# Mutating a minibinder against a GIN domain-containing adhesin

The target was a putative auto-transporter adhesin head GIN domain-containing protein from Bacteroidota.

Target sequence: MKKIIFILLCFWGTAALAQNGVVEFDRNALERPISGSFSSVQVSTGVELMITQADEIKLAVSMADTMYADQFKTEVKDGVLKIYFDYKQLGKKLFKDKKLKAYLAVKDLSKIKGSSGARVIFTNPFHADEMELHFSSGAMATGKLVSKMLSIDVNSGALIHISGNANEVTLAASSGAQIKGYDLIAGNCHAKASSGGEATISVTDALKARANSGGSIHYKGSVSNIEANTGTGGTVKRANI

Starting minibinder: MTKFQRALERAIEELEDEDEDFSPSVKYLRSLKKNGKSLDDLEAAFESAPEGSPEFKVIAPALDVVARILRRS

Co-folded model of the target and the binder:
């Protein structure tokens, strides 16, 4: 076993290893050409996307049956890598779990949008000077981020569980969505929660928080520079310890 | 509220958030919810709809999304 870098081939029942800028995906994964440059990723339609930060840019997909390959779209348009399932060509064999997975190795990203039950997993700590995460409609994300400026916006039941650190963090949670960020250490944080949205964060320098309409914000840290505003049903509270 | 009823609500939200217009599928799911239909009713509708028909194009995305939500719940 190499002691410096591991190549991770697949998360489900196998390990994929990244070694000196080479990323090898699951043996059953099908490589996809990347037809242009992108700095943003948009994933939807129940697809599970694994993102690995690496010196190499590669894309591969896997699915329960290759009958889905033409409908499992991976396209670059206007600087955005779009990863989704196209329902226009559905046949009667859709009762099975399609297990649509994508594996992306990329050097840098500035924006990730997840929607419609998509799932995003950062497989290693992802470093980006600026990162925007937008998740909606039951989409989920998990992983570790290290950045200077981080923006997280969740709505419509989306769930983000993020660890790591950032100098400046902006959080917005609404419509029953959740940001689980106690393991995310922010220098300065500006947070909003509304319509049953929930956000948690750890803060070191300053917090500006607004919660209304059943929204809640809970924070950790010995921060004293706090500006908290609550409307009807809103909660902003320091967590115990 | 039943597990299936919660799956119907989530499926409606997911389809409403798609770039493609799934308004017919959304209306169909709302009808299932309003009329207290079951997962068995939805599966039966899928099985009887002719492949490629207008009704199949409505039912198939609806069932696919609901089934995924139920598998993950």
């Amino acid at each position: 076993m190499k002691k410096i870098i591991f190549i991770l081939l697949c998360f489900w029942g196998t390990a994929a290893l990244a070694q000196n800028g080479v990323v090898e995906f699951d043996r059953n994964a099908l490589e996809r050409p990347i037809s242009g440059s992108f700095s943003s990723v948009q994933v939807s339609t129940g697809v599970e996307l694994m993102i690995t930060q690496a010196d190499e840019i590669k894309l591969a997909v896997s699915m329960a049956d290759t009958m889905y390959a033409d409908q499992f779209k991976t396209e670059v348009k206007d600087g955005v890598l779009k990863i989704y399932f196209d329902y226009k060509q559905l046949g009667k064999k859709l009762f099975k779990d399609k297990k649509l997975k994508a594996y992306l190795a990329v050097k840098d990203l500035s924006k990730i949008k997840g929607s419609s039950g998509a799932r995003v997993i950062f497989t290693n700590p992802f470093h980006a000077d600026e990162m925007e995460l937008h998740f909606s409609s039951g989409a989920m994300a998990t992983g570790k981020l290290v950045s200077k400026m981080l923006s997280i916006d969740v709505n419509s039941g989306a769930l983000i569980h993020i660890s790591g650190n950032a100098n400046e963090v902006t959080l917005a949670a609404s419509s029953g969505a959740q940001i689980k960020g106690y393991d995310l250490i922010a220098g300065n944080c500006h947070a909003k929660a509304s319509s049953g949205g929930e956000a948690t964060i750890s803060v070191t320098d300053a917090l500006k928080a607004r919660a209304n309409s059943g929204g809640s914000i809970h924070y950790k840290g010995s921060v004293s520079n706090i500006e908290a505003n609550t409307g009807t049903g809103g909660t902003v509270k320091r967590a115990n310890i | 509220m039943t597990k299936f009823q919660r799956a119907l609500e989530r499926a409606i939200e997911e389809l409403e958030d798609e770039d493609e217009d799934f308004s017919p599928s959304v209306k169909y799911l709302r009808s299932l919810k309003k009329n207290g239909k079951s997962l068995d009713d939805l599966e039966a509708a899928f099985e009887s709809a002719p492949e490629g028909s207008p009704e199949f194009k409505v039912i198939a995305p609806a069932l696919d999304v609901v089934a995924r939500i139920l598998r993950r719940s």

All structures and binding changes here were predicted by computer, and none was measured.

## Trial 1: p.Phe22Leu

The binder's loop residue Phe22 rested against target Tyr87. With leucine there, predicted binding was weaker, and the starting design remained the parent sequence.

Leu22 still touched Tyr87. A salt bridge to target Lys88 appeared at binder Asp21, while binder Glu20 lost contact with that lysine. The loop may have shifted, but these contacts did not clearly explain the decline.

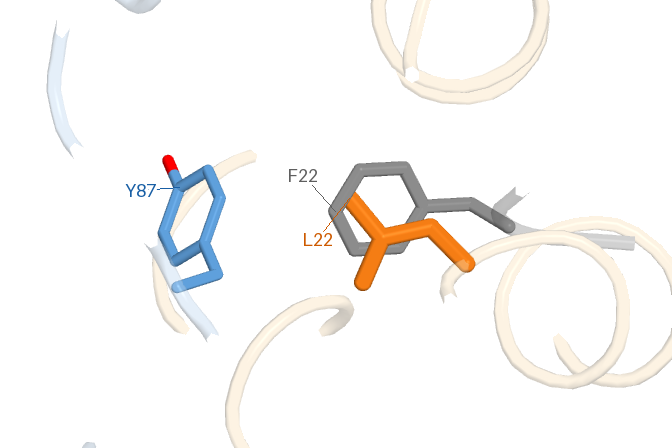
Binder p.Phe22Leu beside Tyr87, with the old side chain in gray, the new one in orange and target residues in blue. Here and below, any dashes link polar atoms that lie close in one sampled model; the text follows the consensus of the predictions, so the two can differ.

## Trial 2: p.Arg68Glu

Arg68, in the binder's fourth helix, lay against target Gly46. The glutamate variant scored far below the parent sequence and was discarded.

Glu68 sat near target Asp97, where like charges probably repelled. Binder Arg72 also lost its hydrogen bonds to the backbone of target Gly46 and Gly117, suggesting that the disturbance spread along the helix.

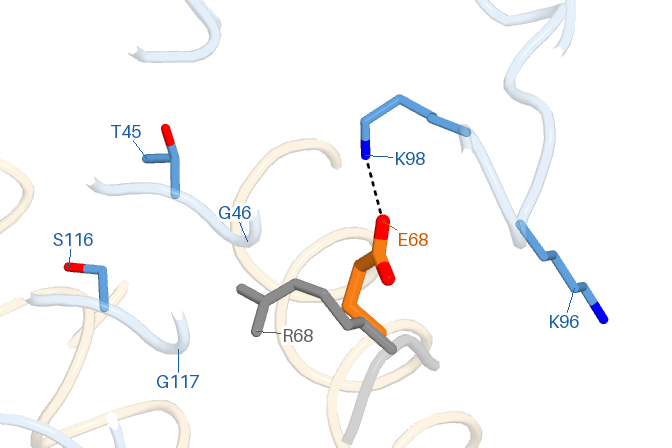
Binder p.Arg68Glu near target Gly46, Lys98 and Gly117.

## Trial 3: p.Arg71Tyr

In the same helix, binder Arg71 leaned on target Asp97 and formed a salt bridge with it. Tyrosine was predicted to weaken binding and was not kept.

Tyr71 still touched Asp97, but its neutral ring could not pair with the charge, the likely source of the loss.

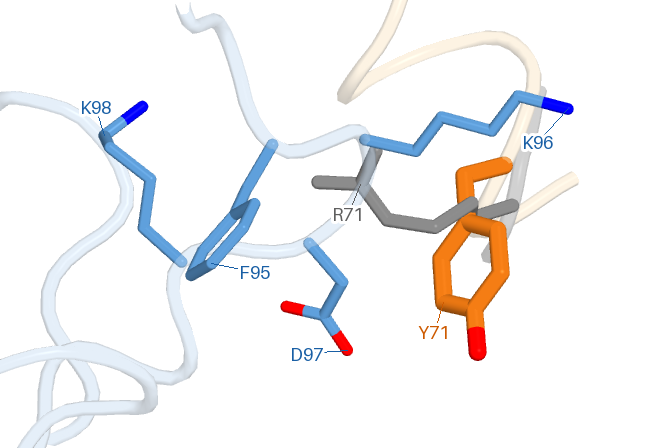
Binder p.Arg71Tyr near target Asp97 and Lys98.

## Trial 4: p.Phe46Trp

Phe46, in the binder's third helix, touched target Lys92 and hydrogen-bonded to it through its own backbone. The tryptophan variant scored above the starting design and became the parent sequence.

Trp46 stayed against Lys92, although the hydrogen bond disappeared and binder Glu51 left target Gly91. The larger ring may have covered more of the lysine's hydrocarbon stem, but no new contact accounted for the gain.

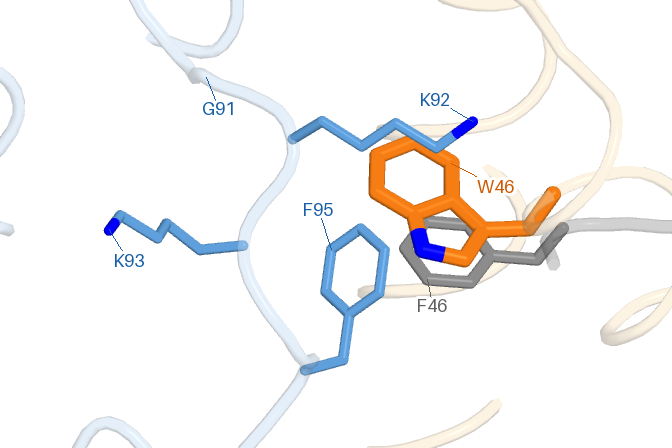
Binder p.Phe46Trp near target Lys92 and Phe95.

## Trial 5: p.Arg72Tyr

Near the end of the fourth helix, binder Arg72 hydrogen-bonded to the backbone of target Gly46 and Gly117 and lay against target Arg119, a like charge. Predicted binding was much weaker with tyrosine, so arginine stayed.

Tyr72 only grazed target Asp97, and binder Glu18 lost its hold on target Ser44 and Thr45. Arginine's hydrogen bonds apparently outweighed any repulsion from Arg119.

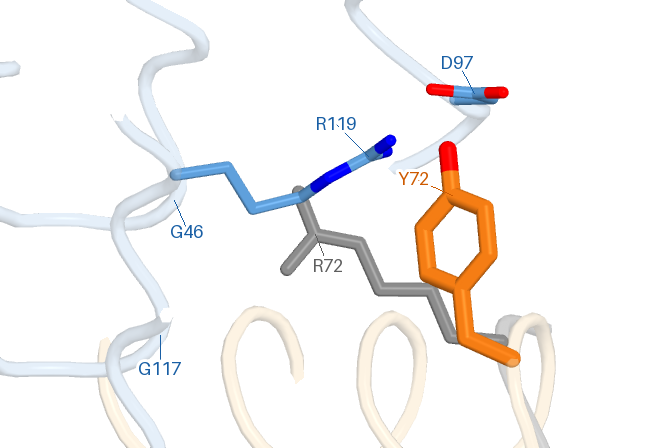
Binder p.Arg72Tyr near target Gly46, Asp97, Gly117 and Arg119.

## Trial 6: p.Glu47Asp

Glu47, in the binder's third helix, used its backbone to hydrogen-bond to target Lys92. The aspartate variant scored about level with the parent sequence and was not adopted.

Asp47 made the same bond. Shortening the side chain probably mattered little because the main chain supplied the contact.

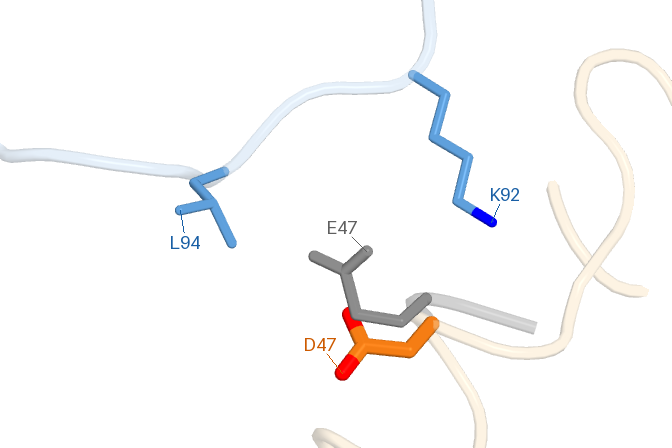
Binder p.Glu47Asp near target Lys92 and Leu94.

## Trial 7: p.Ala49Met

The binder's loop residue Ala49 also hydrogen-bonded to target Lys92 through its backbone. Methionine was predicted to weaken binding, and the parent sequence stood.

Met49 kept the bond, but its longer side chain found no new partner. Elsewhere, binder Glu18 stopped resting on target Thr45. The contacts offered no clear link between the mutation and that loss.

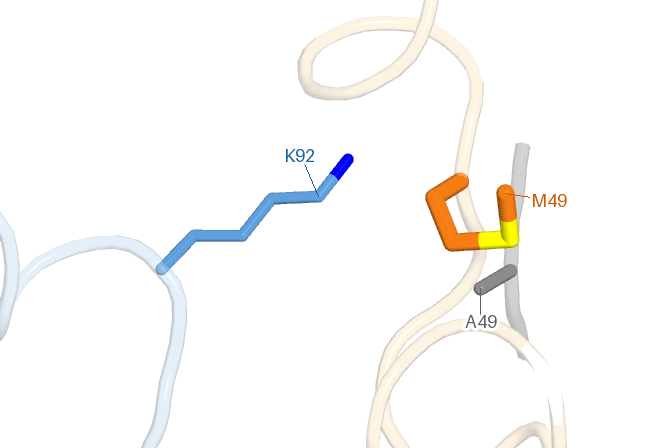
Binder p.Ala49Met beside target Lys92.

## Trial 8: p.Arg68His

Binder Arg68, the fourth-helix residue lying against target Gly46, was changed to histidine. This variant fell far below the parent sequence and was dropped.

His68 touched target Gly46 and Gly117, but binder Arg72 lost its hydrogen bond to Gly46, and binder Glu18 lost its own to target Thr45. Histidine is mostly neutral, so repulsion alone could not explain both replacements at this position. Arginine's reach and positive charge may have supported the neighbouring hydrogen bonds.

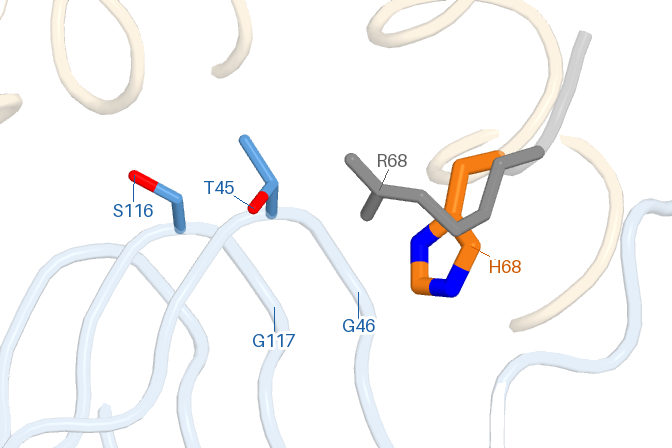
Binder p.Arg68His near target Thr45, Gly46 and Gly117.

## Trial 9: p.Glu20Asp

The binder's loop residue Glu20 touched target Lys88 and sat near the like charge of target Asp86. With aspartate, predicted binding was weaker, and the mutation was set aside.

Asp20 formed a salt bridge with Lys88 but remained close to Asp86, while binder Glu18 lost hydrogen bonds to target Ser44 and Thr45. The shorter acid may have pulled the loop out of place without relieving the repulsion.

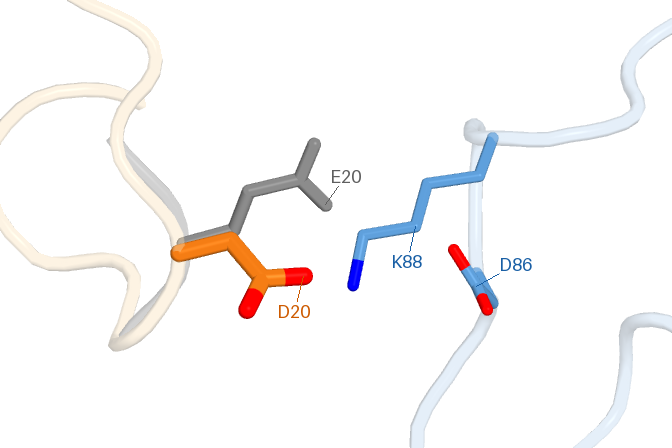
Binder p.Glu20Asp near target Asp86 and Lys88.

## Trial 10: p.Glu13Asp

Glu13, in the binder's first helix, hydrogen-bonded through its backbone to target Ser137. Aspartate left predicted binding essentially unchanged and was not carried forward.

The bond persisted, presumably because it did not depend on side-chain length.

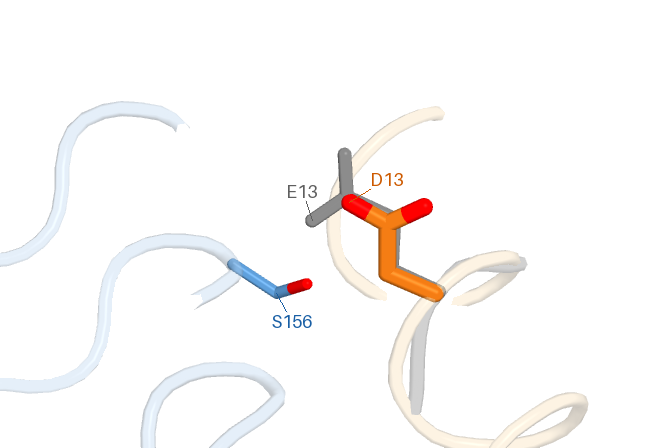
Binder p.Glu13Asp near target Ser156.

## Trial 11: p.Asp17Ser

Also in the first helix, binder Asp17 hydrogen-bonded to target Ser136 and Ser137 and nestled against the latter. The serine variant scored below the parent sequence, so aspartate was retained.

Ser17 bonded to target Ser116 and Ser137 instead, and binder Arg10 lost its bond to the backbone of target Ser156. A charged carboxylate probably accepted hydrogen bonds from this serine cluster better than a small hydroxyl could.

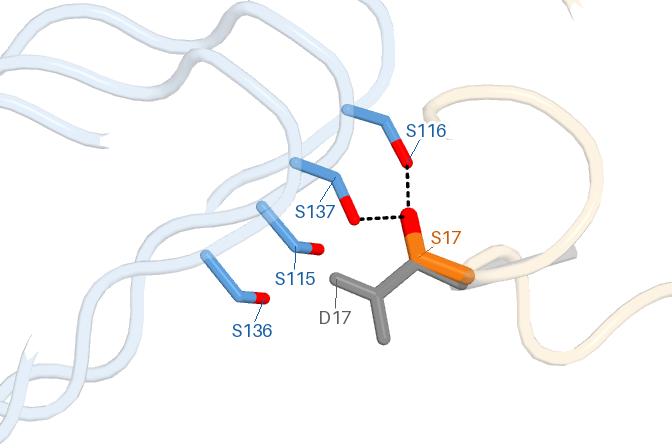
Binder p.Asp17Ser near target Ser116, Ser136 and Ser137.

## Trial 12: p.Glu20Gln

Binder Glu20, touching target Lys88 and close to target Asp86, was replaced by glutamine. The mutation was predicted to strengthen binding and joined p.Phe46Trp in the parent sequence.

Gln20 hydrogen-bonded to the backbone of target Phe85 and Tyr87, while binder Glu13 lost its bond to target Ser137. The amide kept glutamate's length, shed its charge and could donate hydrogen bonds, which plausibly suited this site better than either acid.

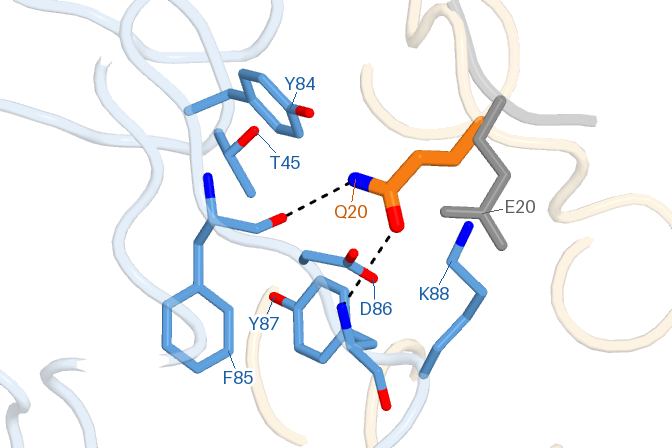
Binder p.Glu20Gln near target Phe85, Asp86 and Tyr87.

## Trial 13: p.Phe22Asn

Binder Phe22, resting on target Tyr87, was exchanged for asparagine. Predicted binding was far weaker, and the parent sequence was left as it was.

Asn22 made no lasting contact with the target. Binder Glu14 stopped touching target Ser137, and binder Glu18 and Asp19 lost hydrogen bonds to target Thr45 and Gln42, respectively. A hydrophobic side chain against Tyr87 may have steadied this whole stretch.

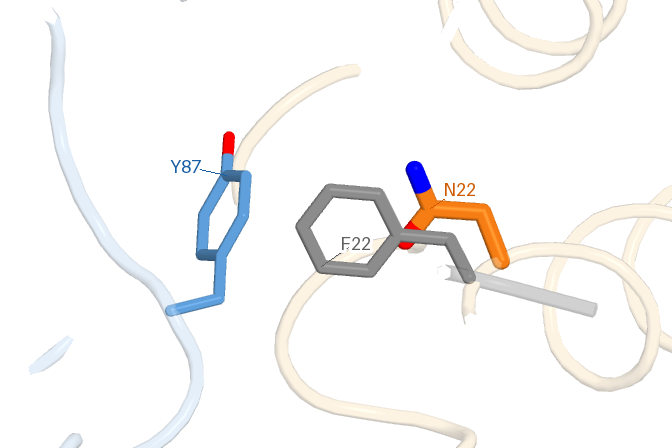
Binder p.Phe22Asn near target Tyr87.

## Trial 14: p.Arg10Gln

Arg10, in the binder's first helix, lay on target Gly138 and hydrogen-bonded to the backbone of target Ser156. The glutamine variant scored much like the parent sequence and was not taken up.

Gln10 bonded to the backbone of target Ser137 instead, so one polar contact probably compensated for the other.

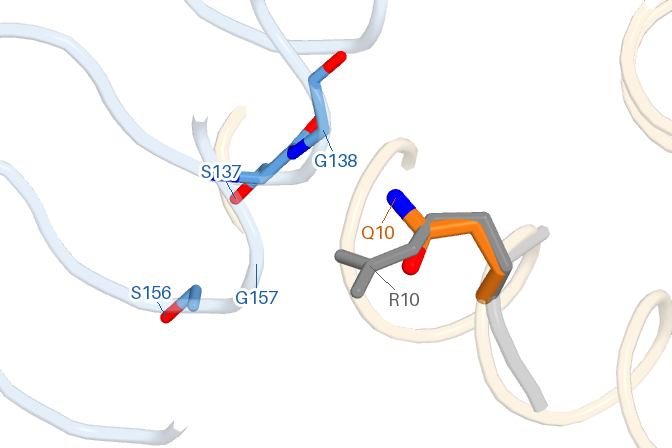
Binder p.Arg10Gln near target Ser137, Gly138 and Ser156.

## Trial 15: p.Phe22Leu

Binder Phe22, still against target Tyr87, was changed to leucine in a binder now carrying Trp46 and Gln20. The variant scored above the parent sequence and replaced it.

Leu22 kept the contact with Tyr87, and nothing else changed to explain the reversal from trial 1. Gln20, bonded to the backbone of the same tyrosine, may have positioned the loop to suit leucine, though its influence was not separated from that of Trp46.

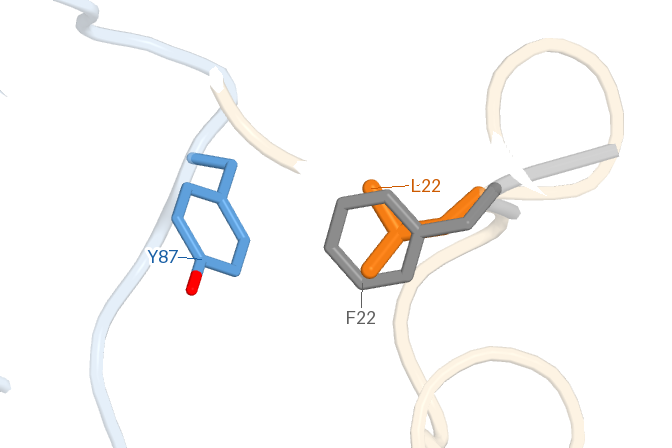
Binder p.Phe22Leu beside target Tyr87.

## Trial 16: p.Phe56Glu

Phe56, in the binder's fourth helix, lay across target Leu90, Gly91 and Lys92. With glutamate, predicted binding was about the same, and the mutation was not kept.

Glu56 left Leu90 but still touched Gly91 and Lys92 and hydrogen-bonded to the lysine's backbone. Binder Trp46 also reached target Leu94. These gains may have offset the lost aromatic contact.

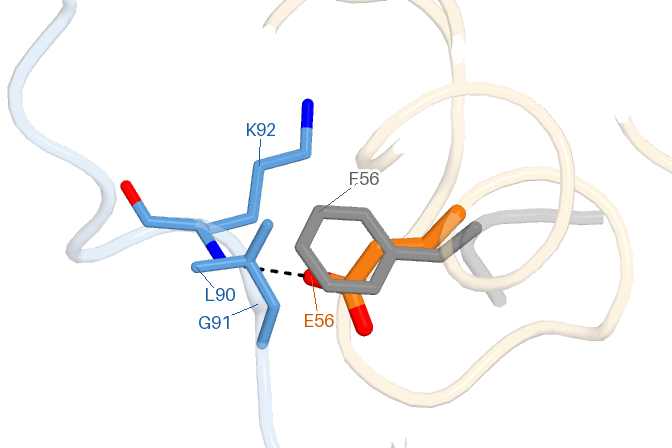
Binder p.Phe56Glu near target Leu90, Gly91 and Lys92.

## The resulting design

The best design carried p.Glu20Gln, p.Phe22Leu and p.Phe46Trp. Its predicted binding was much stronger than the starting design's, and its interface was modelled with confidence. In this complex, binder Trp46 rested on target Phe95.

Final minibinder: MTKFQRALERAIEELEDEDQDLSPSVKYLRSLKKNGKSLDDLEAAWESAPEGSPEFKVIAPALDVVARILRRS

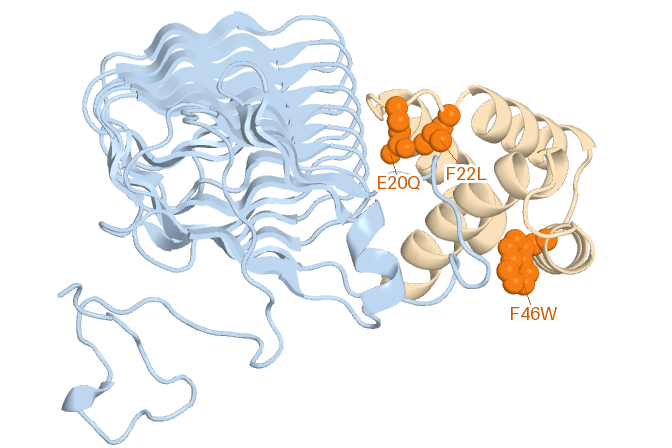
The final complex, with the target in pale blue, the binder in pale orange and the mutated side chains as orange spheres.

## What this target wants from a binder

The predictions favored arginine at binder positions 68, 71 and 72, facing target Gly46, Asp97 and the Gly46 and Gly117 backbone, respectively. Replacements at 68 and 72 were especially costly. Aspartate was preferred to serine at binder position 17, against target Ser136 and Ser137.

Around target Tyr87, the predictions favored a neutral amide at binder position 20 and a hydrophobic residue at 22, with leucine ahead of phenylalanine only once Gln20 and Trp46 were present. Tryptophan was preferred at binder position 46, by the target loop holding Lys92 and Phe95. Binder Glu18 and Asp64 were never mutated but made polar contacts in the final model, and several lower-scoring variants disturbed those of Glu18.

Binder positions 10, 13, 47 and 56 tolerated the replacements tried. The predictions argued against an acid at binder position 20 or 68, near target Asp86 and Asp97, a small polar residue at 22, and methionine at 49.